Fitting a minibinder to Modifier of suppressor tRNAs

A phenylalanine on a beta strand sits at the center of this site on the target, Modifier of suppressor tRNAs. The starting design, a 91-residue minibinder, pairs its own first strand with that strand and brings two helices against the surrounding surface.

Target sequence, possibly one domain of the protein: MKFIDFDISKAKELFVRNEVYDIMLHNGTVQEDVVLFSFDGENLETIYKFSNLDGDFWETSAVKMYRIKKEH

Starting binder: MESVEERVERQERARREARAIIQRLIDEGVLDIDEYPPIIILTPDGRDYVIIARPRNSDDPPRVLPAKNLEDPFIRRHMERLLARMGVRLQ

Every structure and outcome here reflects how a computer model sees the interface, and none comes from an experiment. Each candidate edits the running best and is compared with it.

Q: Binder R15, in the first helix, hydrogen-bonds to target S38 and forms a salt bridge with D40. Binder I75, in the second, rests on target V35 and F37. What does R15Y/I75V do?

A: Predicted affinity decreases sharply, and the model cannot place the binder reliably. Losing the positive charge beside target D40 is a plausible cause, but the two edits cannot be separated.

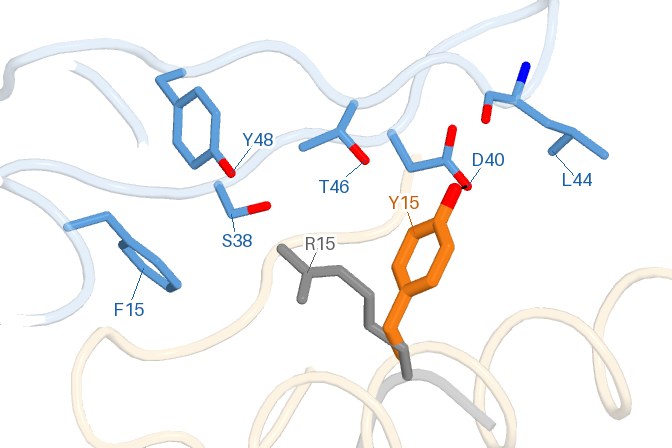
R15Y near target S38 and D40, with the old side chain gray, the new one orange and target residues blue. These views use one predicted model apiece and draw its polar contacts as dashes; only those that persist from model to model count as bonds in the text.

Q: First-helix R7 hydrogen-bonds to the backbone of target V16 and R17, while binder strand residue I40 pairs with target D40 through the backbone. How does R7V/I40R fare?

A: It is predicted to destabilize the complex. The binding geometry is uncertain, so although valine cannot make arginine's side-chain hydrogen bonds, either edit could be responsible.

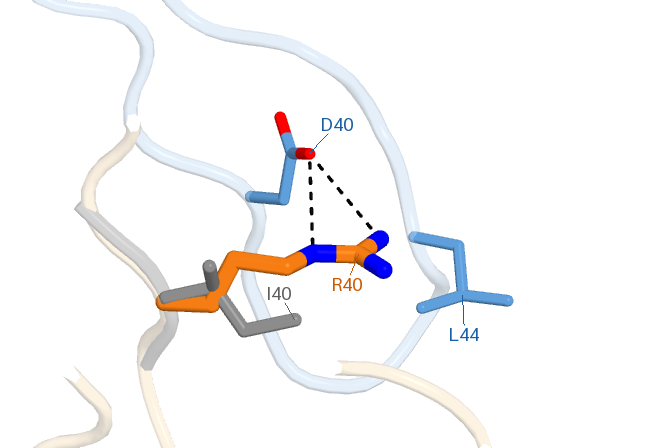
I40R with target D40 and L44.

Q: In the binder's second helix, F74 touches target V20, V35 and L53. What comes of F74W?

A: Predicted affinity stays about level, and the edit is not kept. Tryptophan touches V35 and L53 but not V20, so the larger ring seems to find no extra useful surface.

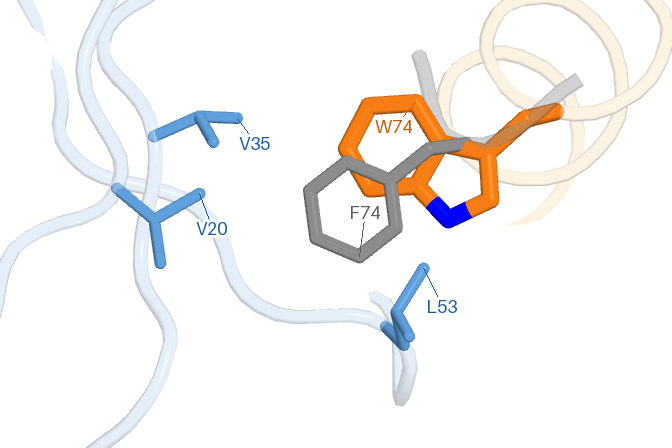
F74W with target V20, V35 and L53.

Q: Binder I40 lies against target D40 as well as pairing with its backbone. What about I40F?

A: Modelled stability is essentially unchanged, and the starting design remains the running best. Phenylalanine keeps the same contacts, as is reasonable where the hydrogen bonding uses main-chain atoms.

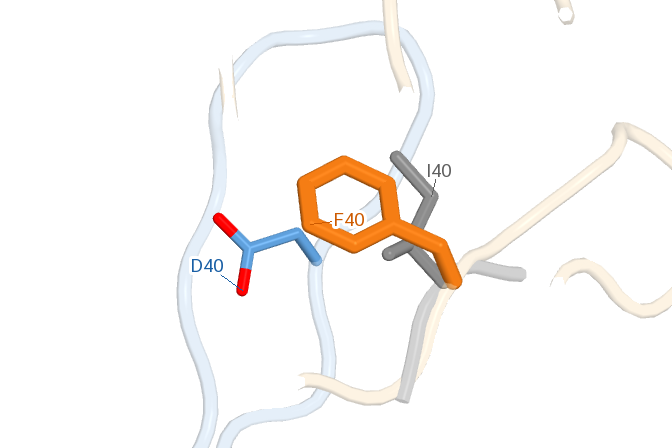
I40F beside target D40.

Q: Second-helix R85 hydrogen-bonds to the backbone of target D54, touches G55 and forms a salt bridge with D56. What does R85K change?

A: Predicted affinity increases, making this the running best. Lysine retains the salt bridge and the G55 contact, without the D54 bond in this model. Its shorter side chain may suit this acidic patch, though the contacts alone do not explain the gain.

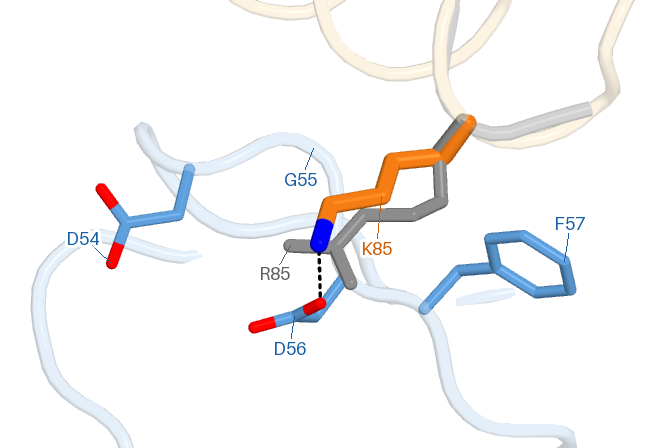
R85K with target D54, G55, D56 and F57.

Q: Binder R15 reaches target S38 and D40. What happens with R15V?

A: The edit is predicted to destabilize the complex severely. Valine only grazes D40, and both the salt bridge and the S38 hydrogen bond disappear. The position appears to need arginine's reach and charge, which also fits the earlier tyrosine candidate.

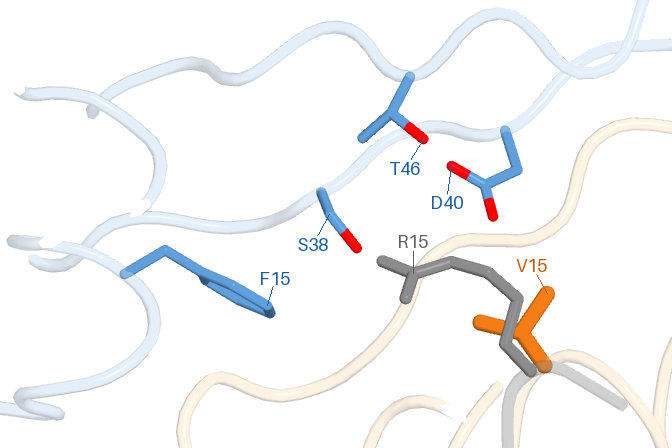
R15V with target F15, S38, D40 and T46.

Q: R77, in the binder's second helix, leans on target L53. How does the charge reversal R77E play out?

A: It makes little difference to predicted affinity and is left behind. Glutamate still touches L53, suggesting that this contact relies on the side chain's carbon stem more than its charged tip.

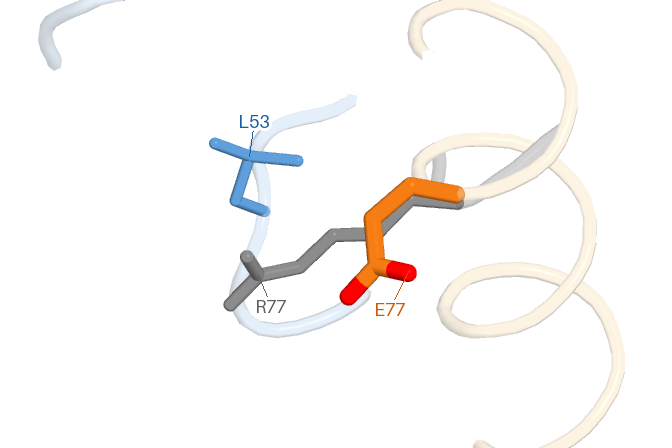
R77E beside target L53.

Q: Binder strand residue I41 sits against target F37 and F39, while binder loop residue K68 has no consistent target contact. What follows from I41L/K68G?

A: The pair is predicted to stabilize the complex, and both edits carry forward. L41 touches the same rings, and G68 stays out of the interface. Binder I39 and T43 now meet target F39 and F37 respectively, and binder H78 gains a hydrogen bond to target S51, while a few other contacts lapse. Leucine's shape may let the strand settle differently, but the glycine could also contribute.

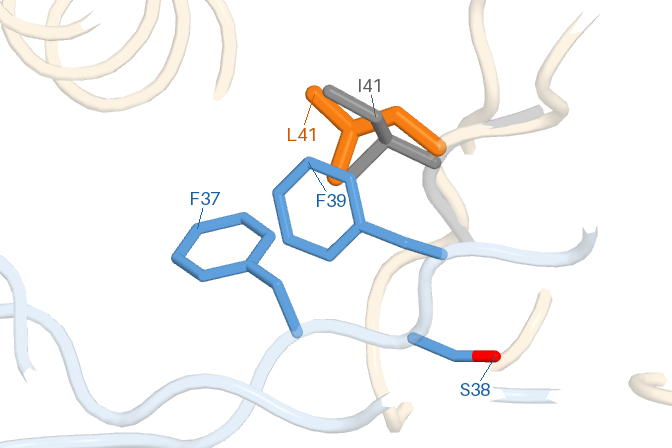
I41L with target F37, S38 and F39.

Q: Next along the binder strand, L42 touches target F15 and pairs with the backbone of S38. What is the effect of L42F?

A: Predicted affinity decreases steeply. The backbone pairing survives, but the ring lies against S38 and D40 instead of F15, and binder I39 and T43 lose their new contacts. Phenylalanine is probably too bulky for the space leucine fills.

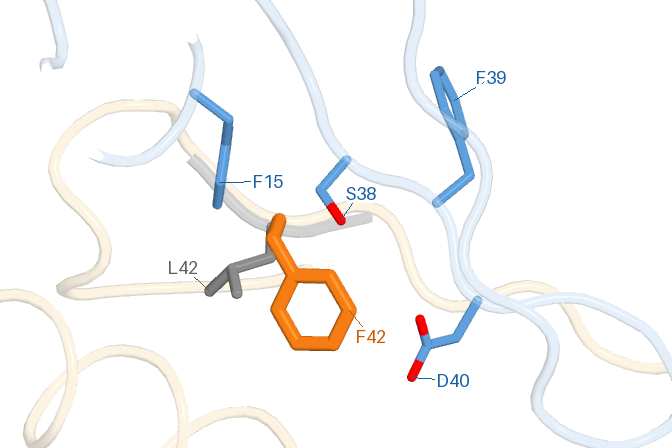
L42F with target F15, S38, F39 and D40.

Q: Binder R7 now bonds to the backbone of target V16 and touches N18. Second-helix M86 rests on target F39 and F57. Where does R7E/M86R lead?

A: To a large decrease in predicted affinity, with no dependable placement of the binder. Glutamate cannot donate arginine's hydrogen bond, and R86 brings charge to an aromatic patch. Either could be costly.

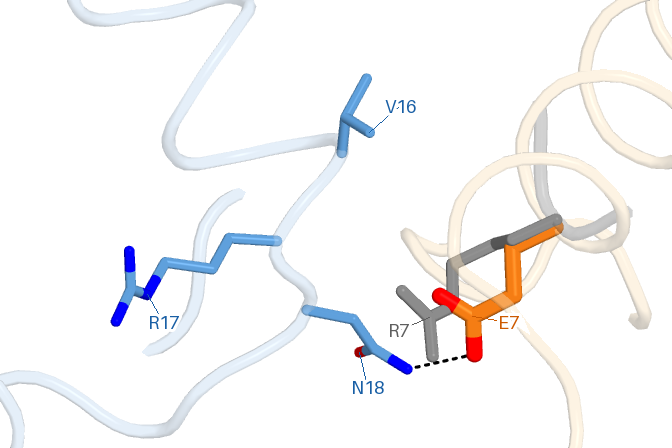
R7E with target V16, R17 and N18.

Q: Binder L41 contacts target F37 and F39. What does L41I do with G68 still in place?

A: This reversal is predicted to destabilize the complex greatly. Isoleucine touches both rings, yet the contacts gained earlier by binder I39, T43 and H78 vanish. Leucine itself therefore matters in this background, perhaps because isoleucine's branch next to the backbone changes how the strand sits.

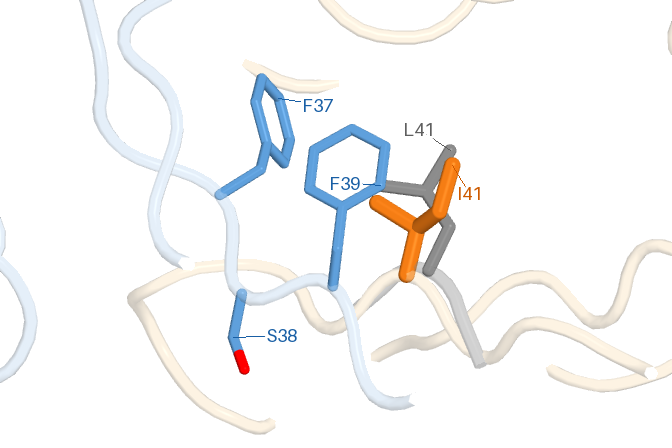
L41I with target F37, S38 and F39.

Q: Binder R7 meets target V16 and N18, and binder L42 meets target F15 and S38. How does R7L/L42Q turn out?

A: Computed affinity decreases heavily, and the model settles on no clear arrangement. One edit removes a hydrogen-bond donor and the other puts a polar group at a hydrophobic contact, so both are suspects.

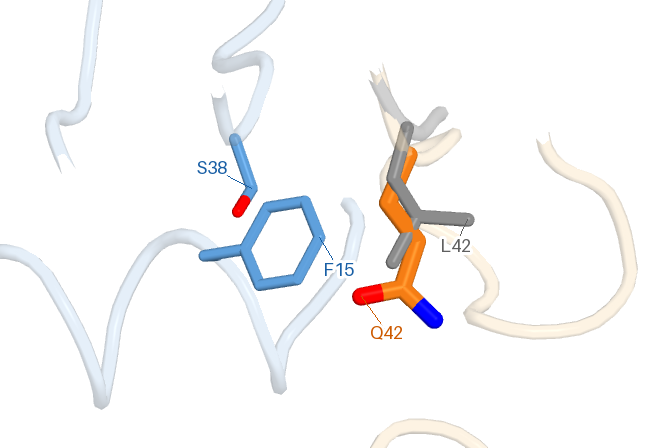
L42Q with target F15 and S38.

Q: Binder I40 pairs with target D40, and P44, in the loop after the binder strand, touches target F15 and N18. What does I40F/P44Q bring?

A: An increase in predicted affinity, and a new running best. F40 keeps the D40 contacts. Q44 adds packing against target V35 and hydrogen bonds to N18 and the backbone of E19 and L36. Since I40F alone was neutral earlier, glutamine is the likelier contributor.

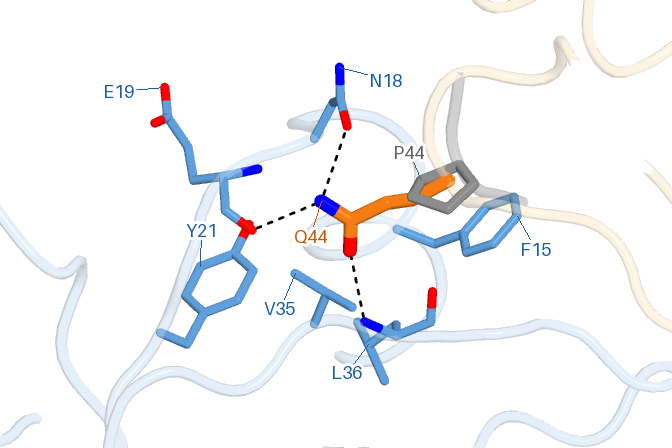
P44Q with target F15, N18, E19, V35 and L36.

Q: With binder Q44 bonded to target N18, E19 and L36, what is the result of Q44P?

A: A strong destabilization of the complex is predicted. Proline touches only target F15. This single edit supports the idea that glutamine's amide, able both to donate and to accept hydrogen bonds, drives the previous gain.

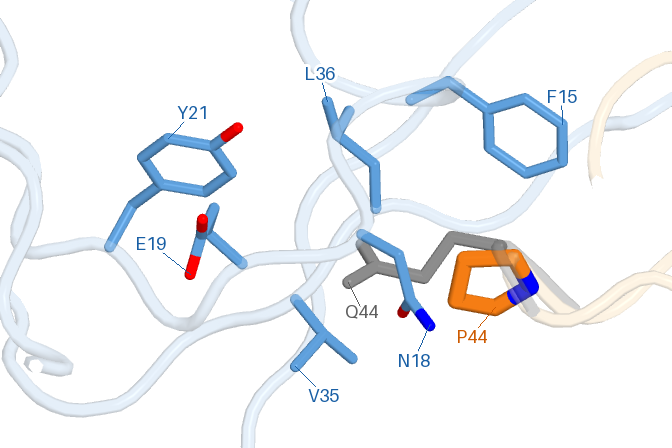
Q44P with target F15, N18, E19, V35 and L36.

Q: First-helix Q11 lies against target F15, and binder strand residue I39 currently touches target D40. What about Q11I/I39H?

A: Predicted affinity decreases by a wide margin. I11 keeps F15 and adds target V16, while H39 merely brushes target F39, D40 and G41. Looser packing along the strand may be the cost, though neither edit is tested alone.

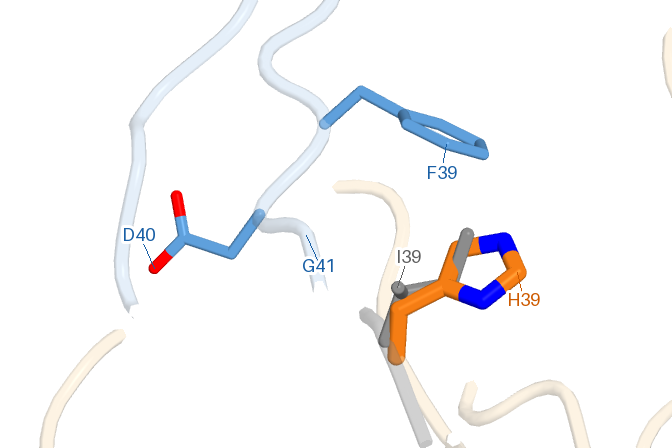
I39H with target F39, D40 and G41.

Q: P38, in the loop before the binder strand, makes only glancing contact with target D40, G41 and E42. How does P38Y do?

A: It is predicted to destabilize the complex substantially. Tyrosine finds no lasting partner, and binder R19 loses its salt bridge to target D40 and its contact with L44. Proline's rigid ring may help shape the approach to the strand.

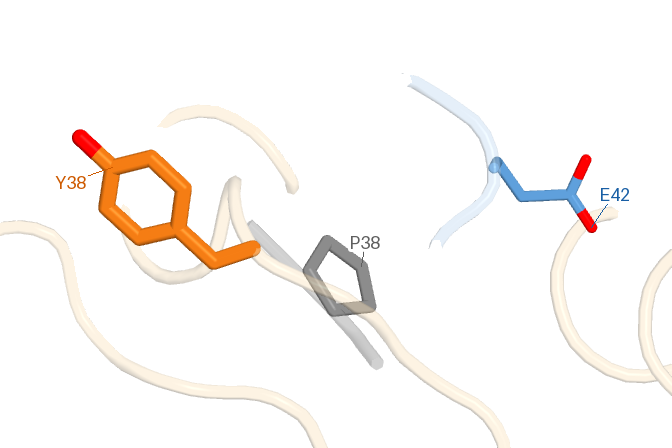
P38Y near target E42.

Q: Binder K85 now bonds to the backbone of target D54, touches G55 and forms a salt bridge with D56. What does K85R do here?

A: Predicted affinity decreases, so lysine stays. Arginine keeps those contacts and even reaches target F57. The preference agrees with the earlier swap, but again the contacts do not account for it.

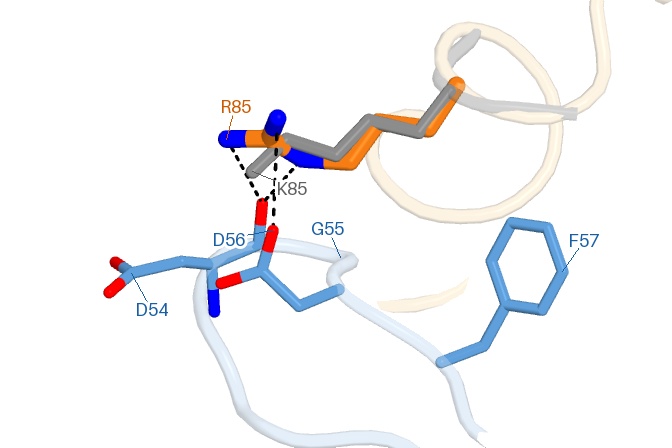
K85R with target D54, G55, D56 and F57.

Q: Binder F40 lies against target D40 and pairs with its backbone. What happens with F40I?

A: The edit is predicted to stabilize the complex and joins the running best. Its own contacts are unchanged, but binder R15, I39 and L41 regain packing against target D40, F39 and F37 respectively. The two residues were about equal in the starting design, so isoleucine's advantage probably depends on the edits made since.

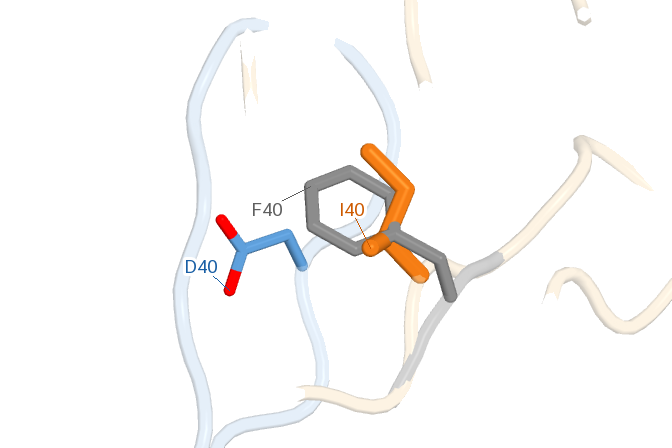
F40I beside target D40.

Q: In the binder's second helix, H78 touches target F37 and L53 and hydrogen-bonds to S51 and the backbone of N52. Binder L82 contacts target F37, S51 and F57. How does H78F/L82M fare?

A: Expected affinity decreases. F78 adds target V35 but loses the hydrogen bonds, while M82 trades S51 for target F39 and G55. Extra packing may not repay the lost polar contacts, though the edits' effects are entangled.

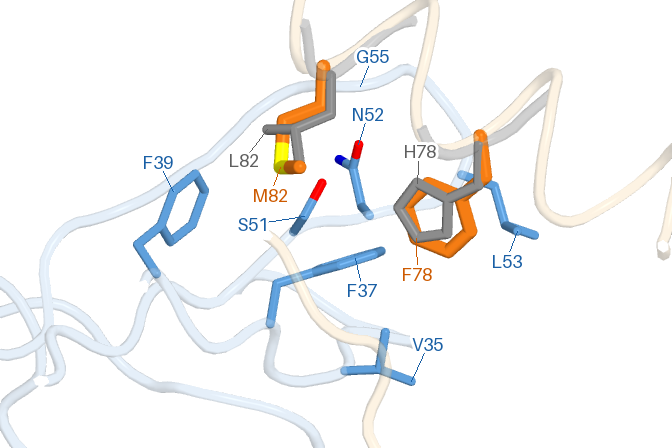
H78F/L82M with target V35, F37, F39, S51, N52, L53 and G55.

The best design overall carries I41L/P44Q/K68G/R85K. Its predicted affinity is far higher than the starting design's, and its interface is modelled with confidence.

Final binder: MESVEERVERQERARREARAIIQRLIDEGVLDIDEYPPIILLTQDGRDYVIIARPRNSDDPPRVLPAGNLEDPFIRRHMERLLAKMGVRLQ

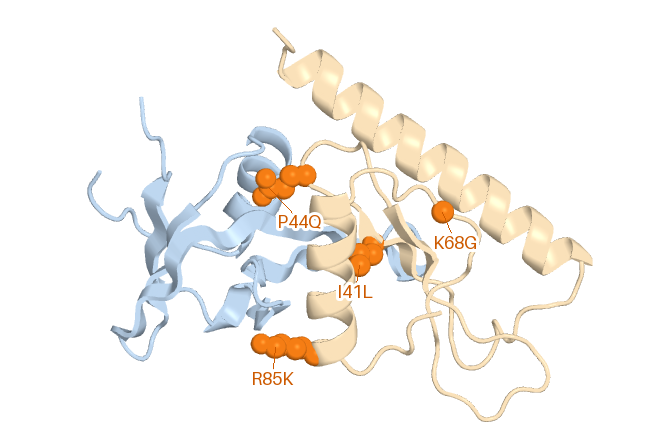
The final complex, with the target pale blue, the binder pale orange and side chains that differ from the start as orange spheres.

Against this target, the predictions favor a binder strand that pairs with the backbone of target S38 and D40 and carries aliphatic side chains. Leucine at binder position 41 covers target F37 and F39, leucine at 42 meets target F15, and isoleucine suits 40 in the final setting. Proline is preferred just before the strand at 38, and glutamine just after it at 44, where it bonds to target N18 and nearby backbone.

On the binder's helices, the predictions favor arginine at 15 facing target D40 and lysine at 85 facing target D56. Keeping binder R7, H78 and M86, along with I39 on the strand, also looks prudent, though that evidence comes from paired edits. Positions 74 and 77 tolerate the changes tried. The choices to avoid are a short uncharged residue at 15, an aromatic ring at 38 or 42, isoleucine at 41 and proline at 44.